Client: Which surface of the target does this minibinder cover? The target is a pyridoxamine 5'-phosphate oxidase N-terminal domain-containing protein.

Target sequence: MARTPDSIGAKALEFLSEYHLATLTTLRKDGSPHVVAVGFTWDGEAGLARVITFEGSQKTLNVERGGYAVVSQVDGGRWLTLEGPARVTREPADVREGERRYAARYREPRPNPRRVVIEIAVERVMGSVLDPI

Starting binder: SGKYKPGDDEYHNDYQYWLSVIKYLRKKLRKYKKEGDKEGAKKIVEVVKEVLRWLLKQPDKNTPQMKRIRRLLREILKEAEEFVNQ

Predicted starting complex, target first:
Amino acid sequence: MARTPDSIGAKALEFLSEYHLATLTTLRKDGSPHVVAVGFTWDGEAGLARVITFEGSQKTLNVERGGYAVVSQVDGGRWLTLEGPARVTREPADVREGERRYAARYREPRPNPRRVVIEIAVERVMGSVLDPI
Amino acid sequence: SGKYKPGDDEYHNDYQYWLSVIKYLRKKLRKYKKEGDKEGAKKIVEVVKEVLRWLLKQPDKNTPQMKRIRRLLREILKEAEEFVNQ
Repeated sequence: MARTPDSIGAKALEFLSEYHLATLTTLRKDGSPHVVAVGFTWDGEAGLARVITFEGSQKTLNVERGGYAVVSQVDGGRWLTLEGPARVTREPADVREGERRYAARYREPRPNPRRVVIEIAVERVMGSVLDPI
Repeated sequence: SGKYKPGDDEYHNDYQYWLSVIKYLRKKLRKYKKEGDKEGAKKIVEVVKEVLRWLLKQPDKNTPQMKRIRRLLREILKEAEEFVNQ
């Protein structure tokens, strides 16, 4: 049975609020995986995982081609993966929100005139920190 | 050359990152000037001022590389302001 974001309870939310980098997996044109270290933030009200990045980056190009994206966070035996269809947004309000959430979790991001945001509409979750079934 | 930095950028080092930003802004300013787009140039003025303020707060602000970056940004700022005020 596929697990959904409804399974993200208090333990998972605490893990998502802590300072942890993650991996983001996207697909190259040939279907091979591109995996890089990222920061990300979880918005439970919108159902979005957000990755701030820049225009023209490989992860941005991969998502724009019809993206599906996976973000995974691991700390010892604690782990959580969030995945779903993804899109790139350049709208100033969306970029400001992505930067605000990033700053709240990590640090104030340096200015980036090329900033874009990858939004993952999370449909599937997995992890040791999820609520029991 | 260097390695990807995790987080909000993938450039090998800060100097190359800012050089890429400068190249991007120059290209945009040339386009706005060709098109007569003063509103676009005003946005460049705003973002360059923001970047200059941020760079002056950094511990590496006085390295030769960061001084060069700020000089190049001030050149863009002057050009953009002159265009806006025509």

Consultant: Mainly a loop rich in proline and arginine, from Arg110 to Arg114, which meets binder helices 1 and 2. The binder's N-terminal loop reaches target Leu21 and Phe54. All structures and binding changes here are computed predictions, unconfirmed by measurement.

Client: With the starting binder as the reference, what does W54Y do?

Consultant: Binder Trp54, in helix 2, rests against target Arg110 and Pro111. Predicted binding is essentially unchanged, so the reference stays. Tyrosine touches the same pair, suggesting either ring serves in this pose.

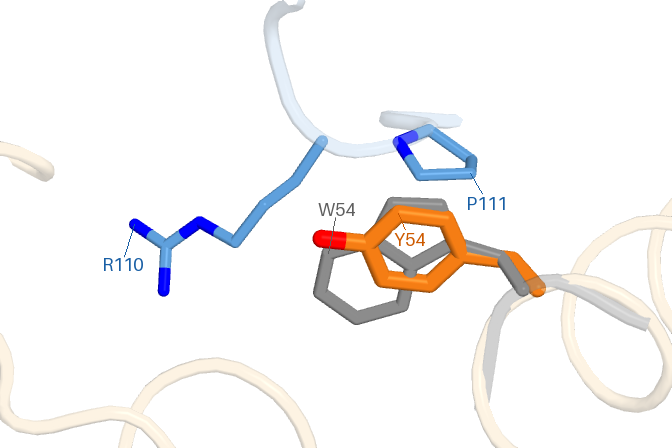
W54Y beside target Arg110 and Pro111, with the old side chain gray, the new one orange and target residues blue. Throughout, dashed lines are the polar contacts of just the one model drawn; the text follows the consensus of the predictions, so the two can differ.

Client: And K5P+V47F?

Consultant: The binder's loop residue Lys5 has no steady contact, while Val47 in helix 2 touches target Pro113. Predicted affinity rises, making this mutant the reference. In a shifted pose, Pro5 meets target Tyr102 and Phe47 spans Pro111, Asn112 and Pro113. The broader ring plausibly covers that loop better, though neither swap is isolated.

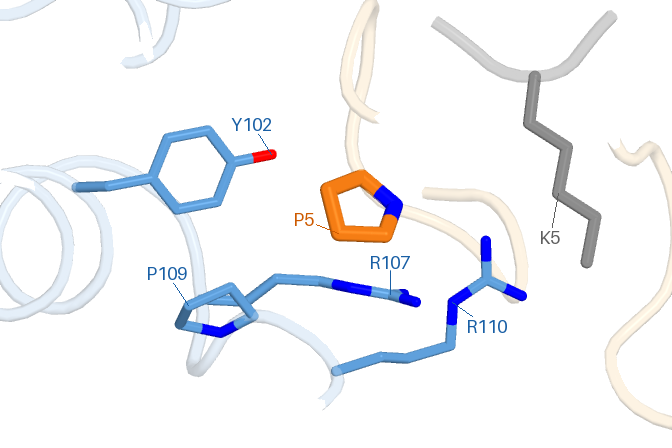
K5P near target Tyr102 and Arg107, with the old binder laid onto the new pose.

Client: What about P6R?

Consultant: Binder Pro6 lies against target Leu21. Predicted binding is improved, and the swap is kept. Arginine lies along target Arg107 and Arg110 and hydrogen-bonds to the Glu108 backbone. The pose shifts, pairing the backbones of binder Gly7 and target Gly39. These gains may outweigh the charge repulsion.

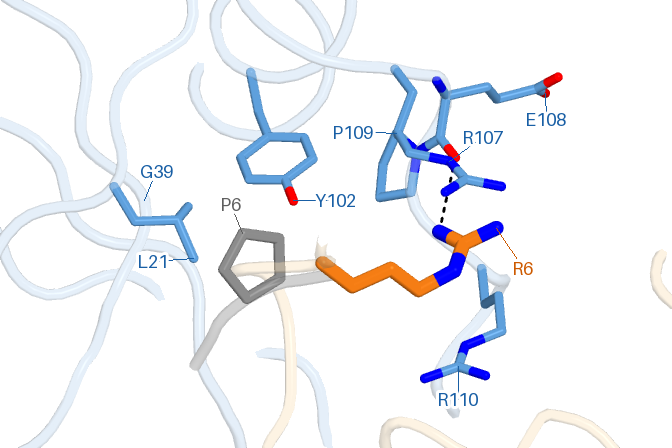
P6R among target Leu21, Arg107, Glu108 and Arg110.

Client: Next door, G7P?

Consultant: Binder Gly7 makes backbone hydrogen bonds with target Gly39 and Tyr102. This mutant is expected to be a weaker binder. Proline touches target Ile52 and Tyr102, but both bonds disappear. Its rigid backbone, lacking an amide hydrogen, may fit this arrangement poorly.

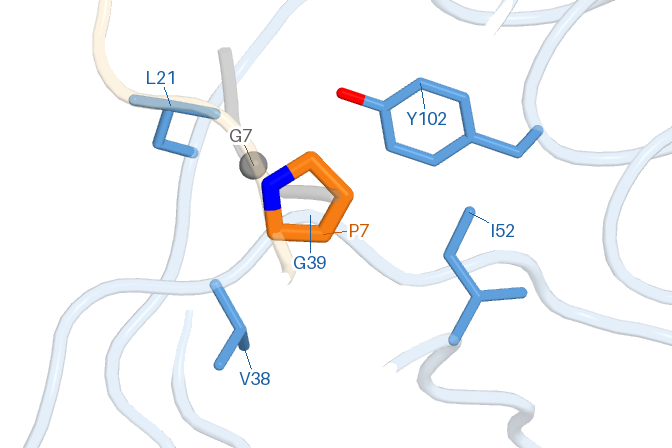
G7P beside target Gly39, Ile52 and Tyr102.

Client: How does D14N+V21L fare?

Consultant: In binder helix 1, Asp14 forms a salt bridge with target Arg110, and Val21 touches Pro113. Predicted affinity falls. Asparagine offers only a hydrogen bond to Arg110, leucine still meets Pro113, and the pose moves. Lost charge or added bulk could be responsible.

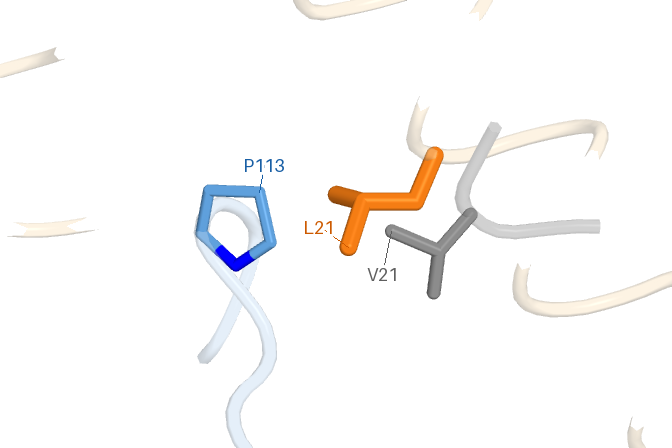
V21L beside target Pro113.

Client: What happens with G7P+V51A?

Consultant: Binder Gly7 still bonds to target Gly39 and Tyr102, and Val51 in helix 2 touches Pro111. Predicted binding is improved, and both swaps enter the reference. The new residues only graze the target, but binder Glu50 reaches target Pro111 and binder Lys57 bridges to Glu108. Since G7P alone lost to the same reference, V51A makes the difference here, perhaps by letting helix 2 settle against the target.

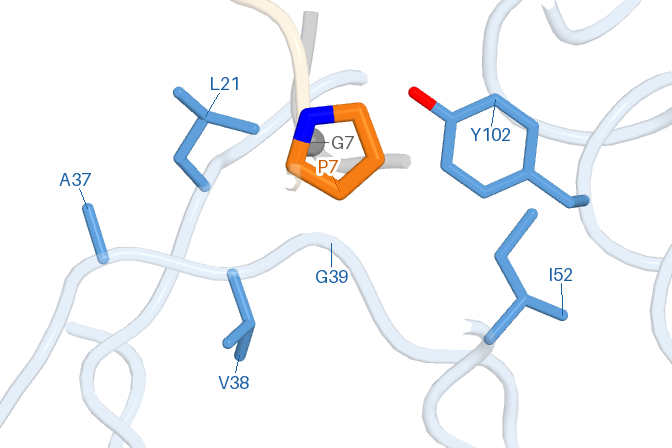
G7P near target Ala37, Val38, Gly39 and Tyr102.

Client: And D8V+W18V?

Consultant: Binder Asp8 pairs with target Lys59, while Trp18 in helix 1 covers Arg110 and Pro111. Predicted affinity falls sharply. Neither valine holds a steady contact, so losing the salt bridge, the aromatic surface or both probably explains it.

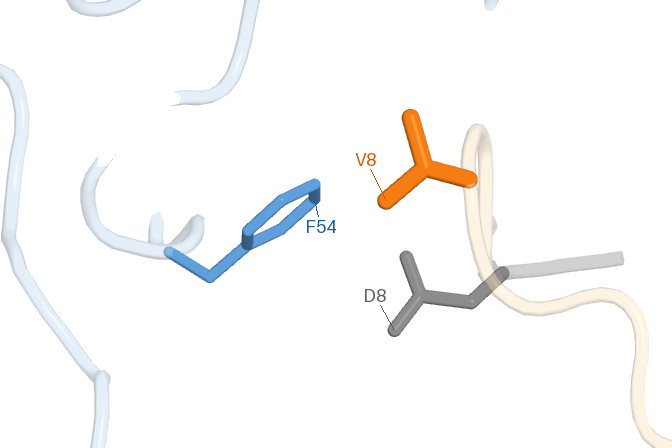
D8V with target Phe54, the old binder laid onto the new pose.

Client: What does the charge reversal R6E do?

Consultant: Binder Arg6 sits near the similarly charged target Arg110. Predicted binding is reduced. Glutamate forms salt bridges with target Arg107 and Arg110, so charge pairing does not explain the result. Binder Trp18 loses its contact with Arg110, which may contribute.

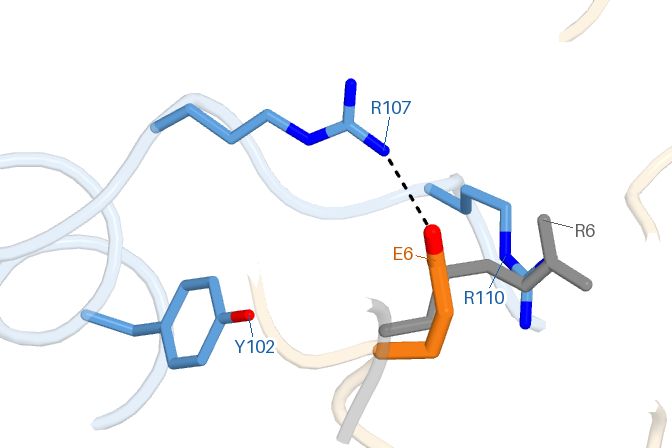
R6E beside target Arg107 and Arg110.

Client: How about F47I?

Consultant: Binder Phe47 spans target Pro111, Asn112 and Pro113. A weaker binder is expected. Isoleucine reaches only Pro113, supporting the idea that this site needs a broad ring.

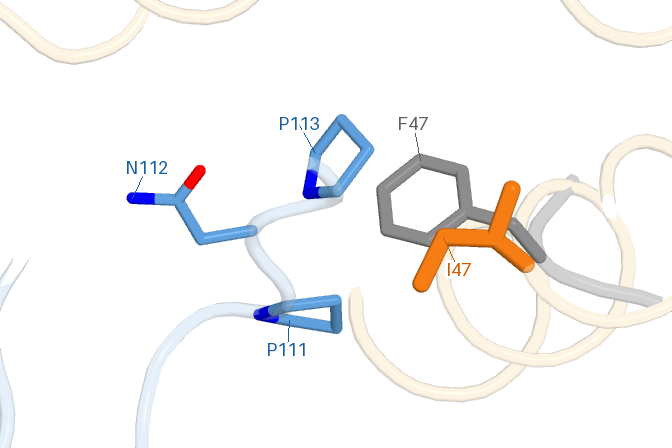
F47I against target Pro111, Asn112 and Pro113.

Client: And Y11D?

Consultant: Binder loop residue Tyr11 initially touched target Phe54 but has no lasting contact in the reference. Predicted affinity rises, and the swap is carried forward. Aspartate has no steady partner either, so the contacts leave this gain unexplained.

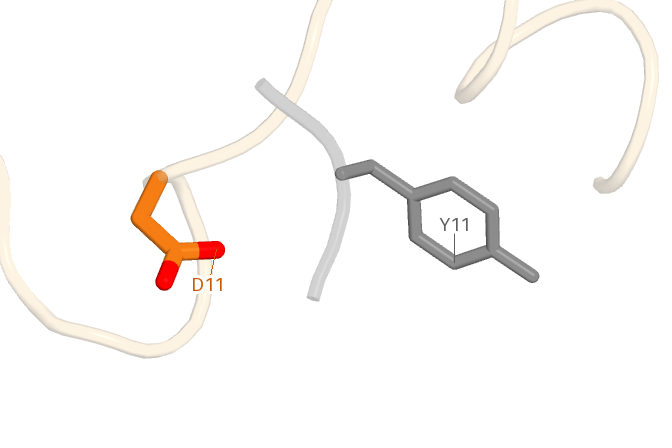
Y11D, with the old binder laid onto the new pose and no target residue close enough to draw.

Client: What comes of Y17F+F47V?

Consultant: Binder Tyr17, in helix 1, leans on target Arg110 and hydrogen-bonds to the Pro111 backbone; Phe47 covers Pro111 through Pro113. Predicted binding is greatly reduced. In a shifted pose, Phe17 touches Arg110 and Asn112 but lacks the bonding hydroxyl, and Val47 reaches only Pro113. Both losses may count.

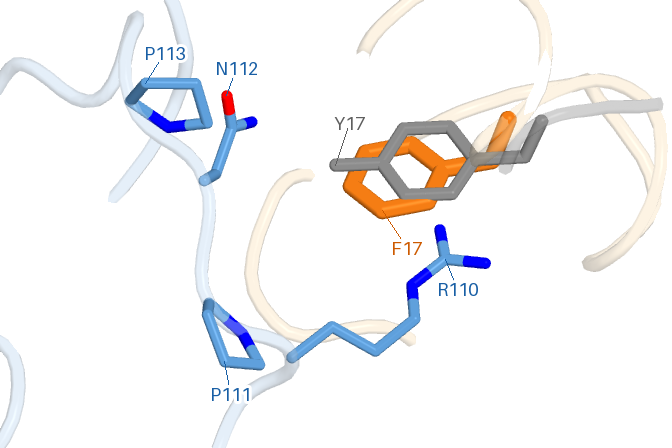
Y17F beside target Arg110, Pro111 and Asn112.

Client: What about R6P+H12R?

Consultant: In the binder's loop, Arg6 lies near target Arg107 and Arg110, and His12 just brushes Arg110. This mutant is expected to be a much weaker binder. Pro6 finds no steady partner, Arg12 remains peripheral, and binder Asp8 loses hold of target Val36 and Ala37. A disturbed loop seems likely, though either swap could cause it.

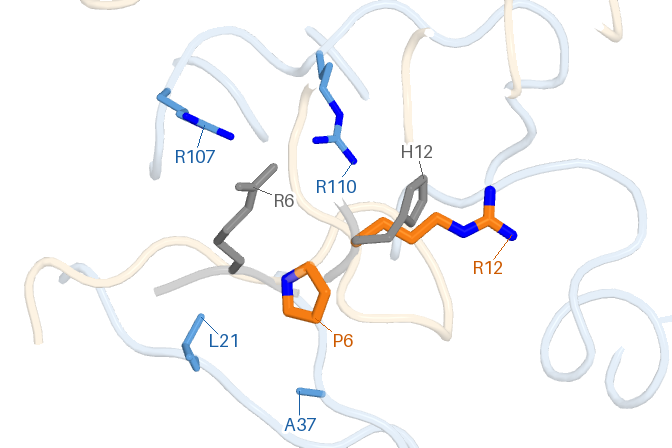
R6P+H12R with target Leu21, Ala37, Arg107 and Arg110.

Client: And R6P+W54Y?

Consultant: Binder Arg6 neighbors those same arginines. Trp54 now covers target Glu108 through Pro111, hydrogen-bonding to the backbones of Glu108 and Pro109. Predicted affinity falls. The pose shifts, Pro6 meets target Leu21 and Tyr102, and Tyr54 keeps most of the packing but neither bond. Binder Asp8 again leaves Val36 and Ala37, so either site could be to blame.

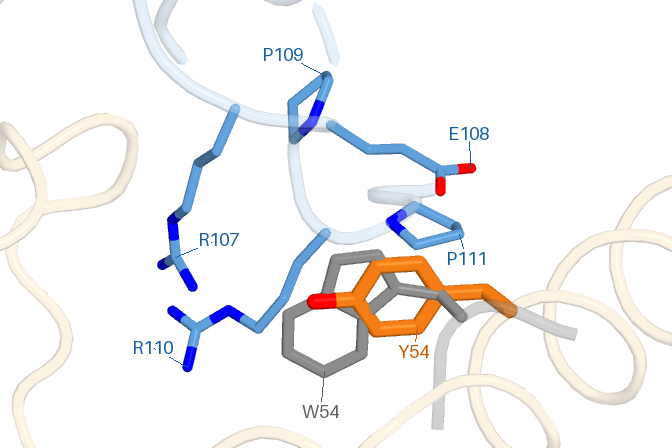
W54Y beside target Glu108, Pro109, Arg110 and Pro111.

Client: What does E50Q change?

Consultant: Binder Glu50 touches target Pro111, near the acidic Glu99 and Glu108. Predicted binding is about the same, and the reference stands. Glutamine keeps the Pro111 contact without the charge, suggesting the repulsion costs little.

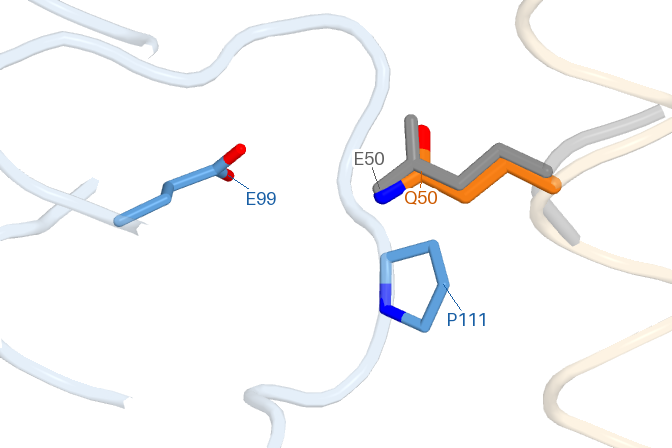
E50Q near target Glu99 and Pro111.

Client: How does F47Y do?

Consultant: Binder Phe47 lies across target Pro111, Asn112 and Pro113. Predicted affinity falls steeply. Tyrosine loses Pro111, and some contacts of the binder's loop disappear too. The added hydroxyl may be hard to accommodate, displacing the ring.

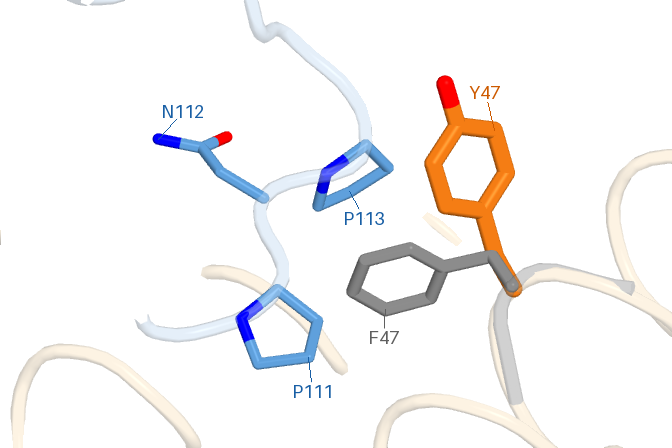
F47Y against target Pro111, Asn112 and Pro113.

Client: And D9N+K57A?

Consultant: Binder Asp9 hydrogen-bonds to target Thr53 and Arg110, touches Phe54 and pairs with Lys59; binder Lys57 pairs with Glu108. Predicted binding is reduced. The pose shifts, Asn9 merely touches Arg110, and Ala57 has no steady contact. Binder Asp8 also loses Lys59. The missing salt bridges probably matter, but the swaps cannot be separated.

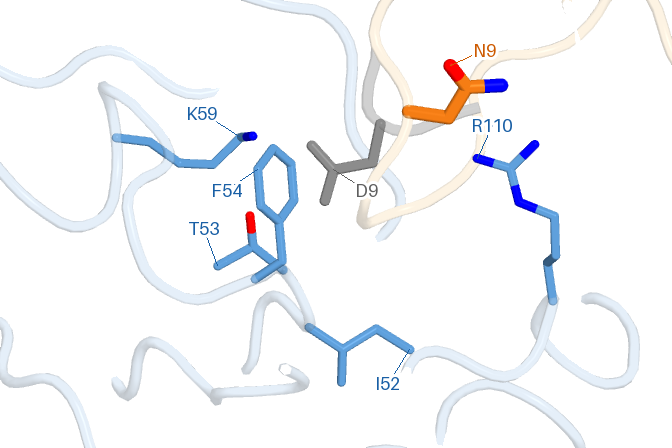
D9N near target Thr53, Phe54, Lys59 and Arg110.

Client: Which design is best overall?

Consultant: The one carrying K5P+P6R+G7P+Y11D+V47F+V51A. Its predicted binding is greatly improved over the start, and its interface is modelled with confidence.

Final sequence: SGKYPRPDDEDHNDYQYWLSVIKYLRKKLRKYKKEGDKEGAKKIVEFVKEALRWLLKQPDKNTPQMKRIRRLLREILKEAEEFVNQ

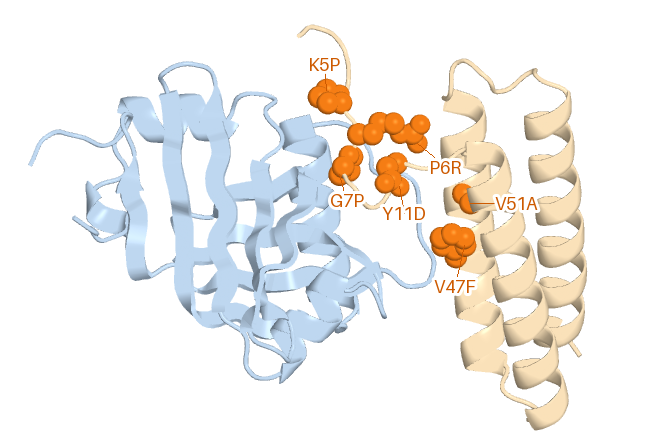
The final complex, with the target pale blue, the binder pale orange and side chains that differ from the start as orange spheres.

Client: So what does this target want from a binder?

Consultant: The predictions favor aromatic cover over the target loop from Glu108 to Arg114. Binder Phe47 is the clearest case, joined by Trp18, Tyr24, and Tyr17 and Trp54, which both also bond to the target's backbone. Nonpolar binder Val21 and Leu25 cover target Pro113, and a small residue is favored at 51 alongside Pro7.

Around that core, the predictions favor acidic binder residues at 8 and 9 for target Lys59, at 10 for Arg107 and at 14 for Arg110, with basic ones at 53 and 57 for Glu108. These rest on contacts or paired swaps, whereas single swaps support binder Arg6 and Asp11.

They disfavor isoleucine or tyrosine at binder position 47, glutamate or proline at 6, Pro7 while Val51 remains, and paired swaps that strip away those salt bridges or aromatic contacts.